Redesigning a minibinder against PTS fructose transporter subunit IIA

Our target was the bacterial PTS fructose transporter subunit IIA, with this sequence: MRIIDVLNRDFVIADLKSNEKQGVLEEMVSDIASKINGIDREMLLDVLLEREKLGSTGIGYGVAIPHGKMKGINHIIVTFGKSTKGVDFQSLDGKPSHIFFLIIAPEDSTASHLKVLARISRLLKESVFRDKLMSASLRDDIYKIIVDEDRKV

The starting design was this minibinder of 82 residues: EKTVTVTLENGVYTIILTEKDGNKVKISRFEMKPSKPGDAGVVLEFIAAILRVRGVDVDVDVDVDDGEPTYSLKVNNSDDNQ

Co-folded model of the target and the binder:
Amino acid sequence: MRIIDVLNRDFVIADLKSNEKQGVLEEMVSDIASKINGIDREMLLDVLLEREKLGSTGIGYGVAIPHGKMKGINHIIVTFGKSTKGVDFQSLDGKPSHIFFLIIAPEDSTASHLKVLARISRLLKESVFRDKLMSASLRDDIYKIIVDEDRKV
Amino acid sequence: EKTVTVTLENGVYTIILTEKDGNKVKISRFEMKPSKPGDAGVVLEFIAAILRVRGVDVDVDVDVDDGEPTYSLKVNNSDDNQ
């Protein structure tokens, strides 16, 4: 699968304003809810926060992959956010998180959920890709970096 | 060569990366309890993400028998093919 199949340019947040876990998740959830009609904002936030309680999705190297399953949707939702300042996301390596790929899957779409997670993590393993994301400031530039890296893999 | 040990003990996953000379490096510890069969796959794929960003080439394999999937983590070793 390709990232452009699941990530829309409109769902790229060029600079997240919050500096801590709940605030950054609220910010990303509000962005989703503003763009997709009928999304239960409170349920979506609860799904993500409950997942974080099981163990941080901040995997290290400046990266977090918040994810969860939600009733009431029929498509996987992927959003991207970058924090120039960094977020205390309780990451596994104790460092701030700057690059956020957020994934919400339907309750019955385990296969798609796994494929998206695998694809995103294969892109994020490349330090050059992470460095390019950190250097970009505009939504369209960030989206192009993601699309271009996705074509290489 | 790197090897990965993932243990589950009292709801806590522990990931230990062992380098070729046998030194062990504990990467992370997190509490995770799958509540549904598909949750195990997501947990393993998330563990794979943790490993990939640290330079470990892994895949999550799915074995479907009688419609009940089972998931396993496979560390790929490219040196064996050269």
């Amino acid at each position: 699968m390709r990232i452009i199949d699941v990530l829309n340019r409109d769902f790229v947040i060029a600079d997240l304003k919050s500096n801590e876990k709940q605030g950054v998740l609220e910010e990303m959830v509000s962005d989703i809810a503003s763009k997709i009609n009928g999304i239960d904002r409170e349920m979506l936030l609860d799904v993500l926060l409950e997942r974080e309680k099981l163990g941080s999705t901040g995997i290290g190297y400046g990266v977090a992959i918040p994810h969860g399953k939600m009733k009431g949707i029929n498509h996987i939702i992927v959003t991207f956010g970058k924090s120039t300042k960094g977020v205390d996301f309780q990451s596994l390596d104790g460092k701030p998180s700057h690059i956020f790929f957020l994934i919400i899957a339907p309750e019955d779409s385990t296969a798609s959920h796994l494929k998206v997670l695998a694809r995103i993590s294969r892109l994020l393993k490349e330090s050059v890709f992470r460095d390019k994301l950190m250097s970009a400031s505009l939504r369209d530039d960030i989206y192009k970096i993601i699309v271009d890296e996705d074509r290489k893999v | 060569e790197k090897t990965v040990t993932v243990t589950l003990e009292n709801g806590v996953y522990t990931i230990i990366l062992t380098e070729k000379d046998g030194n062990k490096v504990k990467i992370s510890r997190f509490e995770m309890k799958p509540s549904k069969p598909g949750d195990a796959g997501v947990v393993l794929e998330f563990i794979a993400a943790i490993l990939r960003v640290r330079g470990v080439d892994v895949d999550v394999d799915v074995d479907v028998d009688d419609g009940e999937p089972t998931y396993s983590l496979k560390v790929n070793n490219s040196d064996d093919n050269q």

All the structures and effects that follow were predicted by a model, and none was verified by measurement.

If you changed P to A at position 34 of this binder, predicted binding to the target went up. The loop proline had made no lasting contact, and the alanine only grazed the target's L54. Next door, however, the binder's K33 now rested against L54 and formed a hydrogen bond with it, backbone to backbone. Proline restricts the chain around it, so its removal may have let the end of the third strand settle onto the target. This variant became the running best.

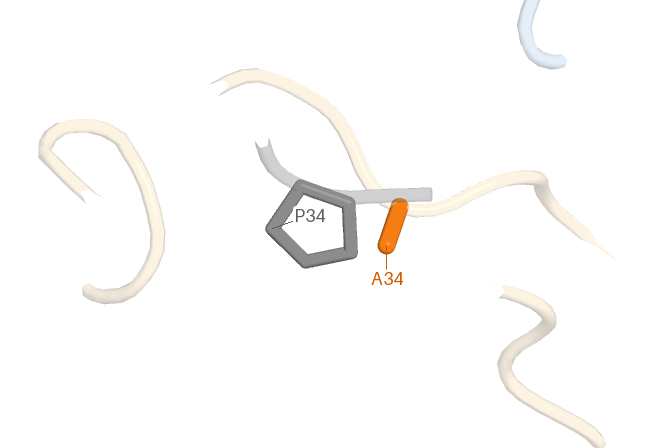
P to A at position 34, with the old binder laid onto the new pose, the old side chain gray and the new one orange; target residues are blue in close-ups, though none is near enough here. Each close-up shows one of several predicted models, with close polar atoms joined by dashes; the text goes by what most predictions agree on, which may be fewer bonds.

For R to K at position 52 with Y to F at position 71, the computed result was far weaker binding. The binder's R52 had hydrogen-bonded to the target's S121 and lain against R122, while the binder's Y71 had touched the target's L114. The variant could not be placed reliably on the target. Both substitutions look conservative, but lysine lacks arginine's flat, hydrogen-bonding head and phenylalanine lacks tyrosine's hydroxyl, and either loss could have mattered.

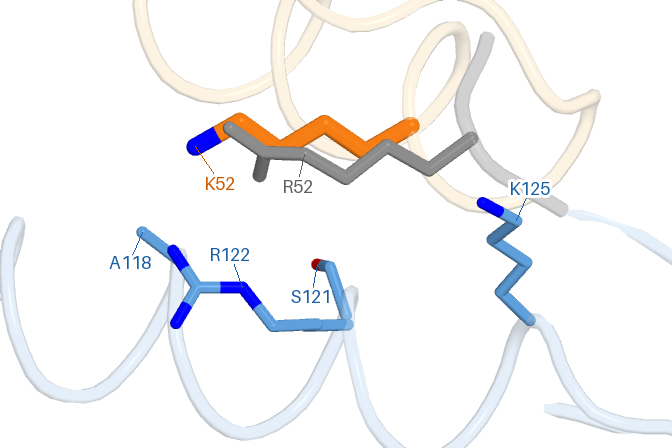
R to K at position 52, beside the target's A118, S121, R122 and K125.

In terms of predicted binding, K to Y at position 33 with E to N at position 45 was a long step backward from the running best. The binder's K33 had held the target's L54, and E45, in the binder's helix, had leaned on the target's L117 and A118. No dependable complex emerged. Asparagine is shorter than glutamate and less at home in a helix, which may have hurt, but its effect could not be separated from the tyrosine's.

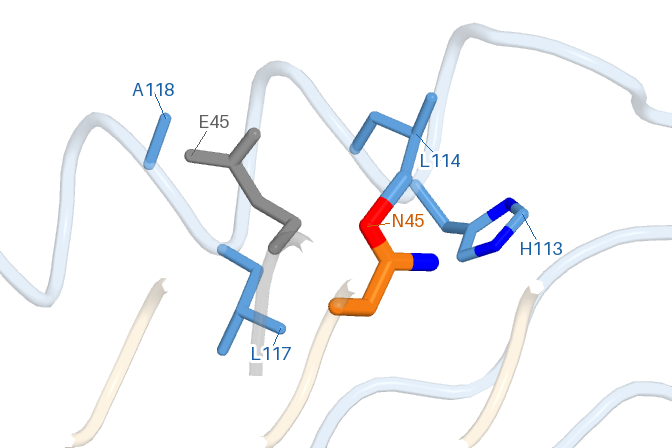
E to N at position 45, with the target's H113, L114, L117 and A118.

The substitutions K to Y at position 33 and E to M at position 45 sharply reduced modelled affinity. The methionine still met the target's L117 and A118, and the binder's V53 even gained a contact with the target's L124. The tyrosine stayed against the target's L54, but the backbone hydrogen bond was gone. A side chain can influence such a bond by shifting its strand, and that loss was a plausible contributor, although the methionine could not be cleared.

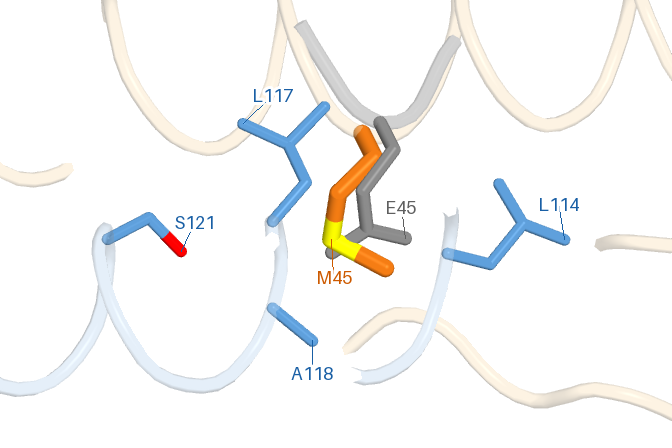
E to M at position 45, with the target's L114, L117, A118 and S121.

Combining M to L at position 32, R to D at position 52 and Y to V at position 71 was, by prediction, a major setback. The binder's M32 had only skimmed the target's R51, L54 and G55. Its R52 had sat near the target's positively charged R122, so you might have expected aspartate to help. Yet the variant had no convincing placement. Perhaps the shorter side chains at 52 and 71 could no longer reach the target's S121 and L114.

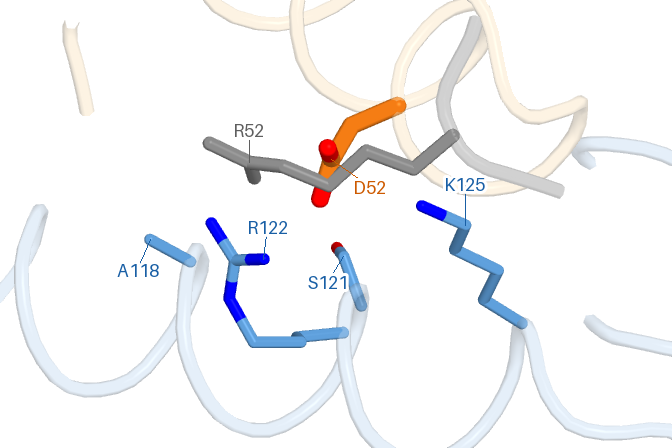
R to D at position 52, near the target's A118, S121, R122 and K125.

Between the running best and a variant with E to Q at position 1 and I to T at position 27, the better predicted binder was the variant. These positions, in the binder's first and third strands, made no stable contact with the target before or after, so the contacts did not explain the gain. Both substitutions were carried forward, along with A34.

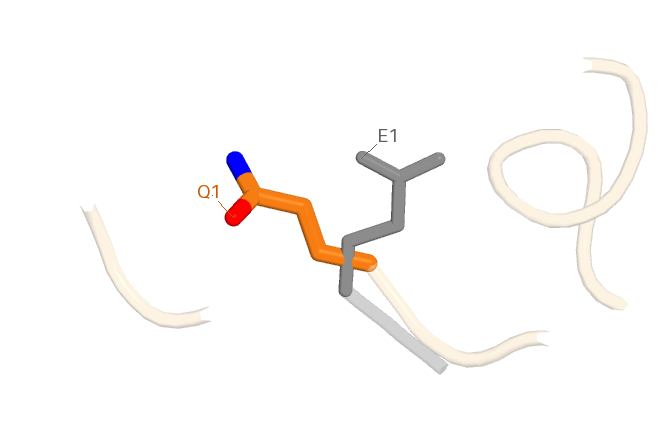
E to Q at position 1, with no target residue close enough to draw.

If you then changed V to A at position 56 and D to L at position 61, expected binding stayed about where it was. Position 56 lay in a binder loop and position 61 in the fourth strand, and neither engaged the target with its old or its new side chain. That fitted the neutral result, and the running best was kept.

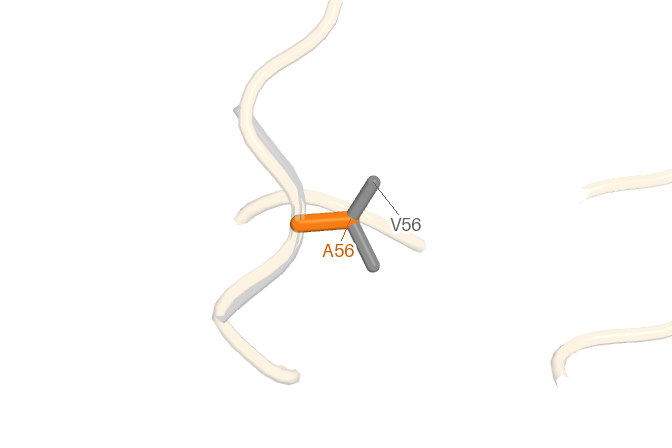
V to A at position 56, with no target residue within drawing distance.

Much weaker binding was computed for S to T at position 35, V to A at position 53 and R to Q at position 54. The binder's V53 had nestled against the target's I59 and Y61, while its R54 had lain on Y61 and hydrogen-bonded to the backbone of I59. Alanine kept only I59 and glutamine touched the target's L92 instead, which the binder's I50 let go. Closer contact between the threonine and the target's L54, and between the binder's F30 and the target's S56, did not compensate. Losing Y61 and the hydrogen bond to that target loop seemed the likeliest cause.

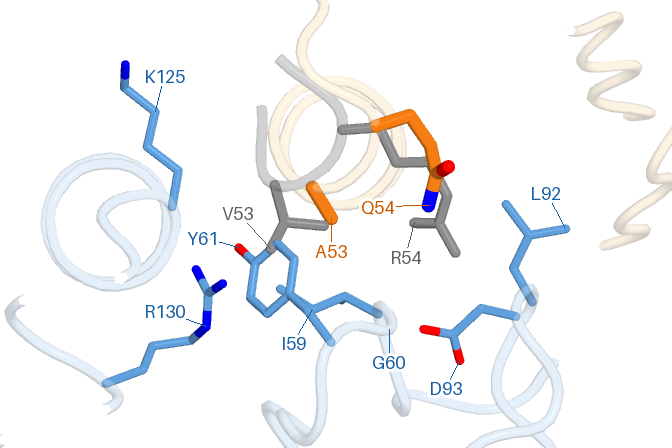
V to A at position 53 and R to Q at position 54, with target residues including I59, G60, Y61 and L92.

For modelled binding, R to N at position 52 with Y to A at position 71 was a large step backward. The side chains that had reached the target's S121, R122 and L114 were both shortened, and no trustworthy arrangement of the two proteins was found. Lysine, aspartate and asparagine had now all fared badly at binder position 52, but always alongside a change at 71, so neither position could take the blame alone.

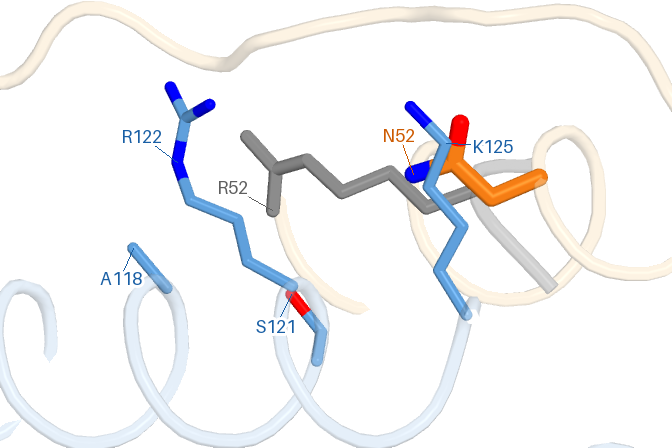
R to N at position 52, facing the target's A118, S121, R122 and K125.

The substitution of I to F at position 50 reduced predicted affinity. Here a single change in the binder's helix let us assign the effect. Isoleucine had sat against the target's I59 and L92, and phenylalanine touched the same residues, so no lost partner explained it. Presumably this hydrophobic patch suited a compact, branched side chain better than a broad, rigid ring.

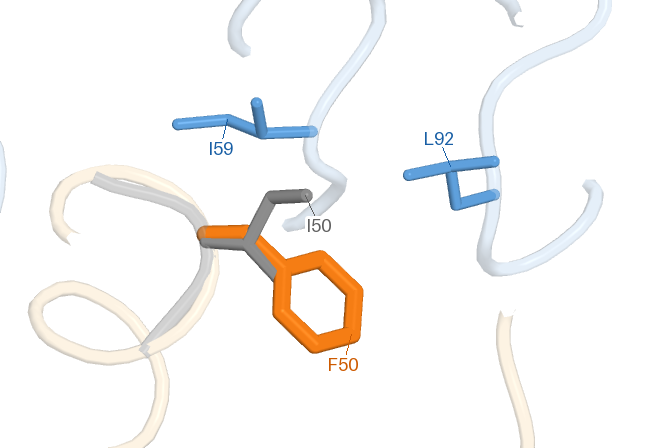
I to F at position 50, next to the target's I59 and L92.

A variant with K to I at position 33, G to L at position 41 and V to Y at position 53 was predicted to be a severe setback. It found no reliable position on the target. The binder's G41 had just brushed the target's L114, and its V53 had fitted against the target's I59 and Y61, so larger residues may have crowded the helix away. Whether the isoleucine preserved the backbone bond to the target's L54 could not be judged.

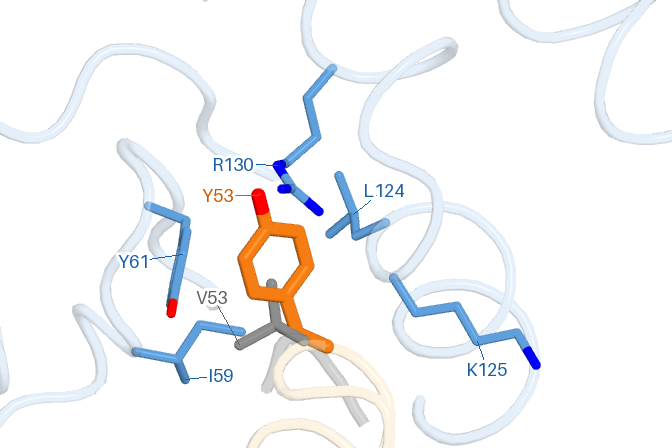
V to Y at position 53, with the variant laid onto the earlier design's pose, among the target's I59, Y61, L124, K125 and R130.

Of the running best and a variant with F to M at position 30 and K to V at position 33, the stronger binder in the model was the running best, by far. Valine retained both the backbone hydrogen bond and the packing with the target's L54, so keeping that bond was not sufficient. The ring of the binder's F30 had rested on the target's L92, which methionine scarcely reached. That loosening may have contributed, though the valine could have carried its own cost.

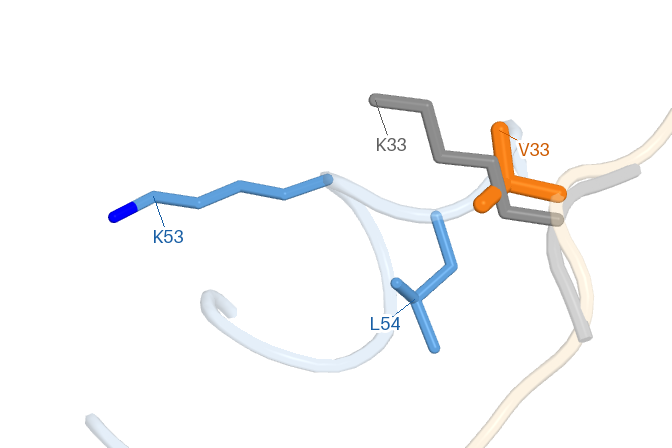
K to V at position 33, beside the target's K53 and L54.

If you changed A to R at position 49, I to M at position 50 and Y to I at position 71, predicted binding fell steeply. The binder's small A49 had lightly touched the target's I59, I65 and S121, and there may have been no room for arginine. The other substitutions replaced side chains that had packed against the target's I59, L92 and L114. Without a credible model of the complex, crowding remained a guess.

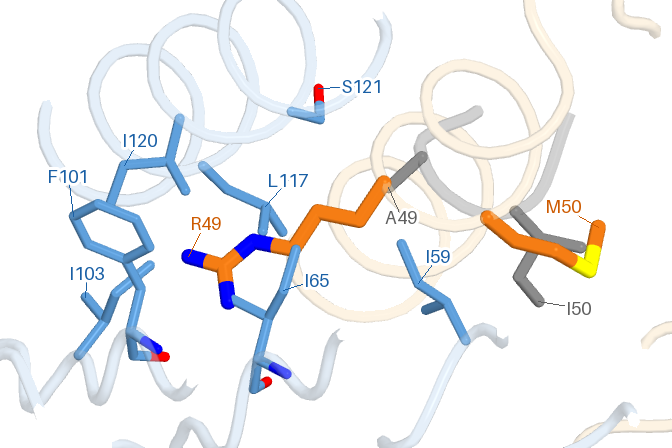
A to R at position 49 and I to M at position 50, with the variant laid onto the earlier design's pose, near target residues including I59, I65, L117 and S121.

The computation for G to Y at position 38 with I to Q at position 50 gave much weaker binding. The loop glycine had hardly met the target's K69, whereas tyrosine reached its R51, L54 and G68, and the binder's M32 settled against R51 too. Glutamine, meanwhile, kept the target's I59 but lost L92. A polar amide probably suited that hydrophobic patch poorly, and giving up a flexible glycine may also have strained the binder's loop.

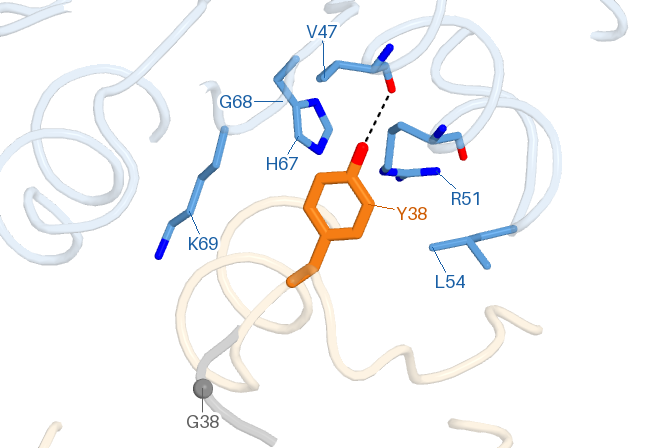
G to Y at position 38, with the old binder laid onto the new pose, among the target's V47, R51, L54, H67, G68 and K69.

In terms of expected binding, E to Y at position 45, V to K at position 53 and R to L at position 54 fell far behind the running best. The placement was too uncertain to show new contacts. Tyrosine added bulk by the target's L117 and A118, lysine brought charge toward its I59 and Y61, and a leucine side chain could not hydrogen-bond to the backbone of I59. Any of these might have unseated the helix.

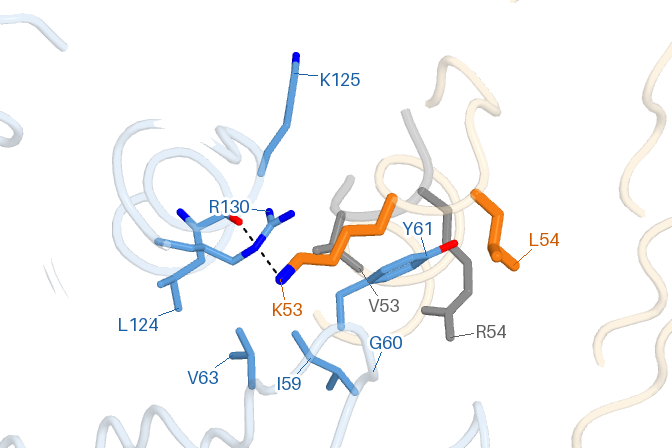
V to K at position 53 and R to L at position 54, with target residues including I59, G60, Y61 and L124.

The substitutions V to D at position 43, E to K at position 68 and T to V at position 70 enhanced computed affinity. Position 43 lay in the binder's helix and the others in its fifth strand, and none held a steady contact with the target in either design. Valine generally favors strands, so an effect on the binder's own fold was conceivable, but the contacts offered no explanation. All three were carried into the new running best.

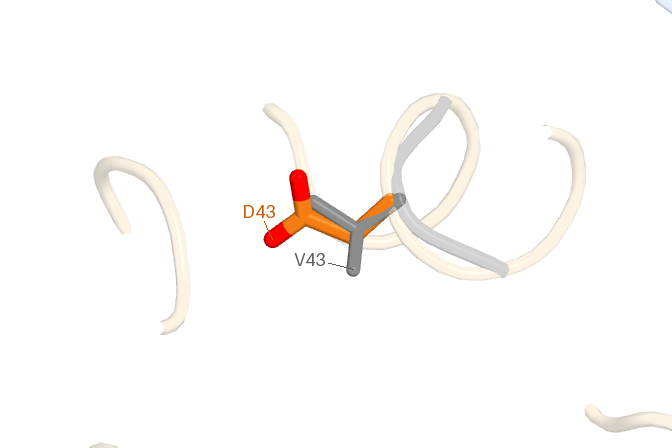
V to D at position 43, with no target residue near enough to appear.

Changing F to L at position 46, A to S at position 49 and Y to I at position 71 was a predicted setback. The binder's F46 had spanned the target's T57, I59 and H67, and leucine kept only H67. Isoleucine lost the tyrosine's hold on the target's L114. In return, serine hydrogen-bonded to the target's S121 and the binder's E45 picked up L114, but these gains apparently did not make up for the missing aromatic rings.

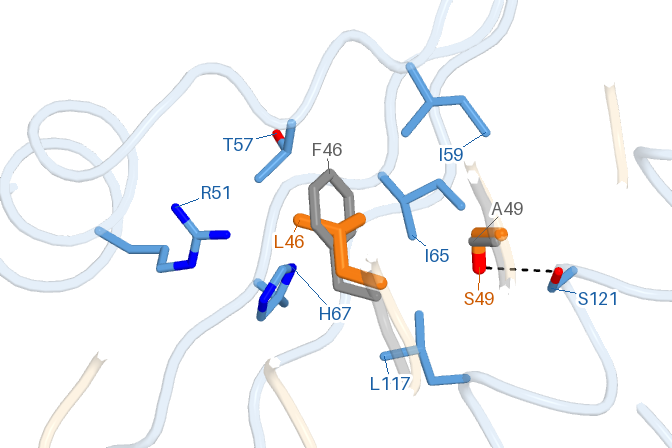
F to L at position 46 and A to S at position 49, with target residues including T57, I59, H67 and S121.

The best design overall therefore carried E to Q at position 1, I to T at position 27, P to A at position 34, V to D at position 43, E to K at position 68 and T to V at position 70. It was predicted to bind far better than the starting design, and its interface was modelled with confidence.

Its sequence was: QKTVTVTLENGVYTIILTEKDGNKVKTSRFEMKASKPGDAGVDLEFIAAILRVRGVDVDVDVDVDDGKPVYSLKVNNSDDNQ

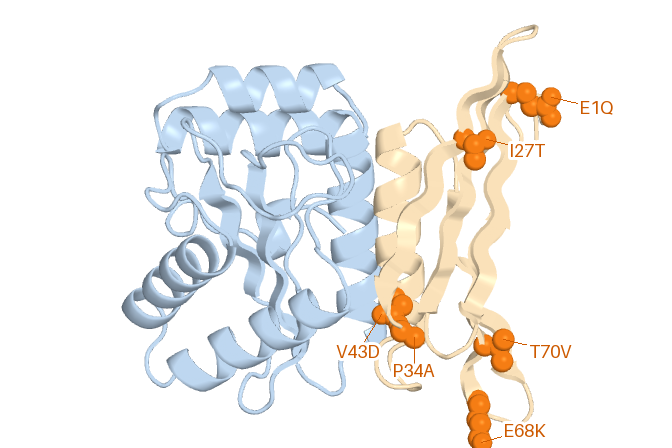
The whole final complex, with the target pale blue, the binder pale orange and the side chains that differ from the start as orange spheres.

So what did this target want from a binder? The predictions favored a helix with well-fitted hydrophobic side chains: an aromatic F46 across the target's T57, I59 and H67, a branched I50 against its I59 and L92, and compact valines at 53, against its I59 and Y61, and at 42, against its H113 and L114. The binder's F30 and Y71 added rings on the target's L92 and L114, and its E45 lay along the target's L117 and A118.

Around that core, the favored design had long arginines at 52 and 54, hydrogen-bonding to the target's S121 and the backbone of its I59. The binder's acidic D39 and D59, which were never varied, formed salt bridges with the target's K69 and R122, and the backbone of its K33 bonded to the target's L54 once the neighboring proline was gone.

The predictions argued against a bulky ring at binder position 50. Less directly, because those substitutions came in groups, they argued against a polar residue there, large residues at 38, 41 and 49, replacing K33 or E45, and giving up the contacting rings, the arginines or V53. What they favored was keeping the contacting side chains intact and adjusting positions that touched the target little or not at all.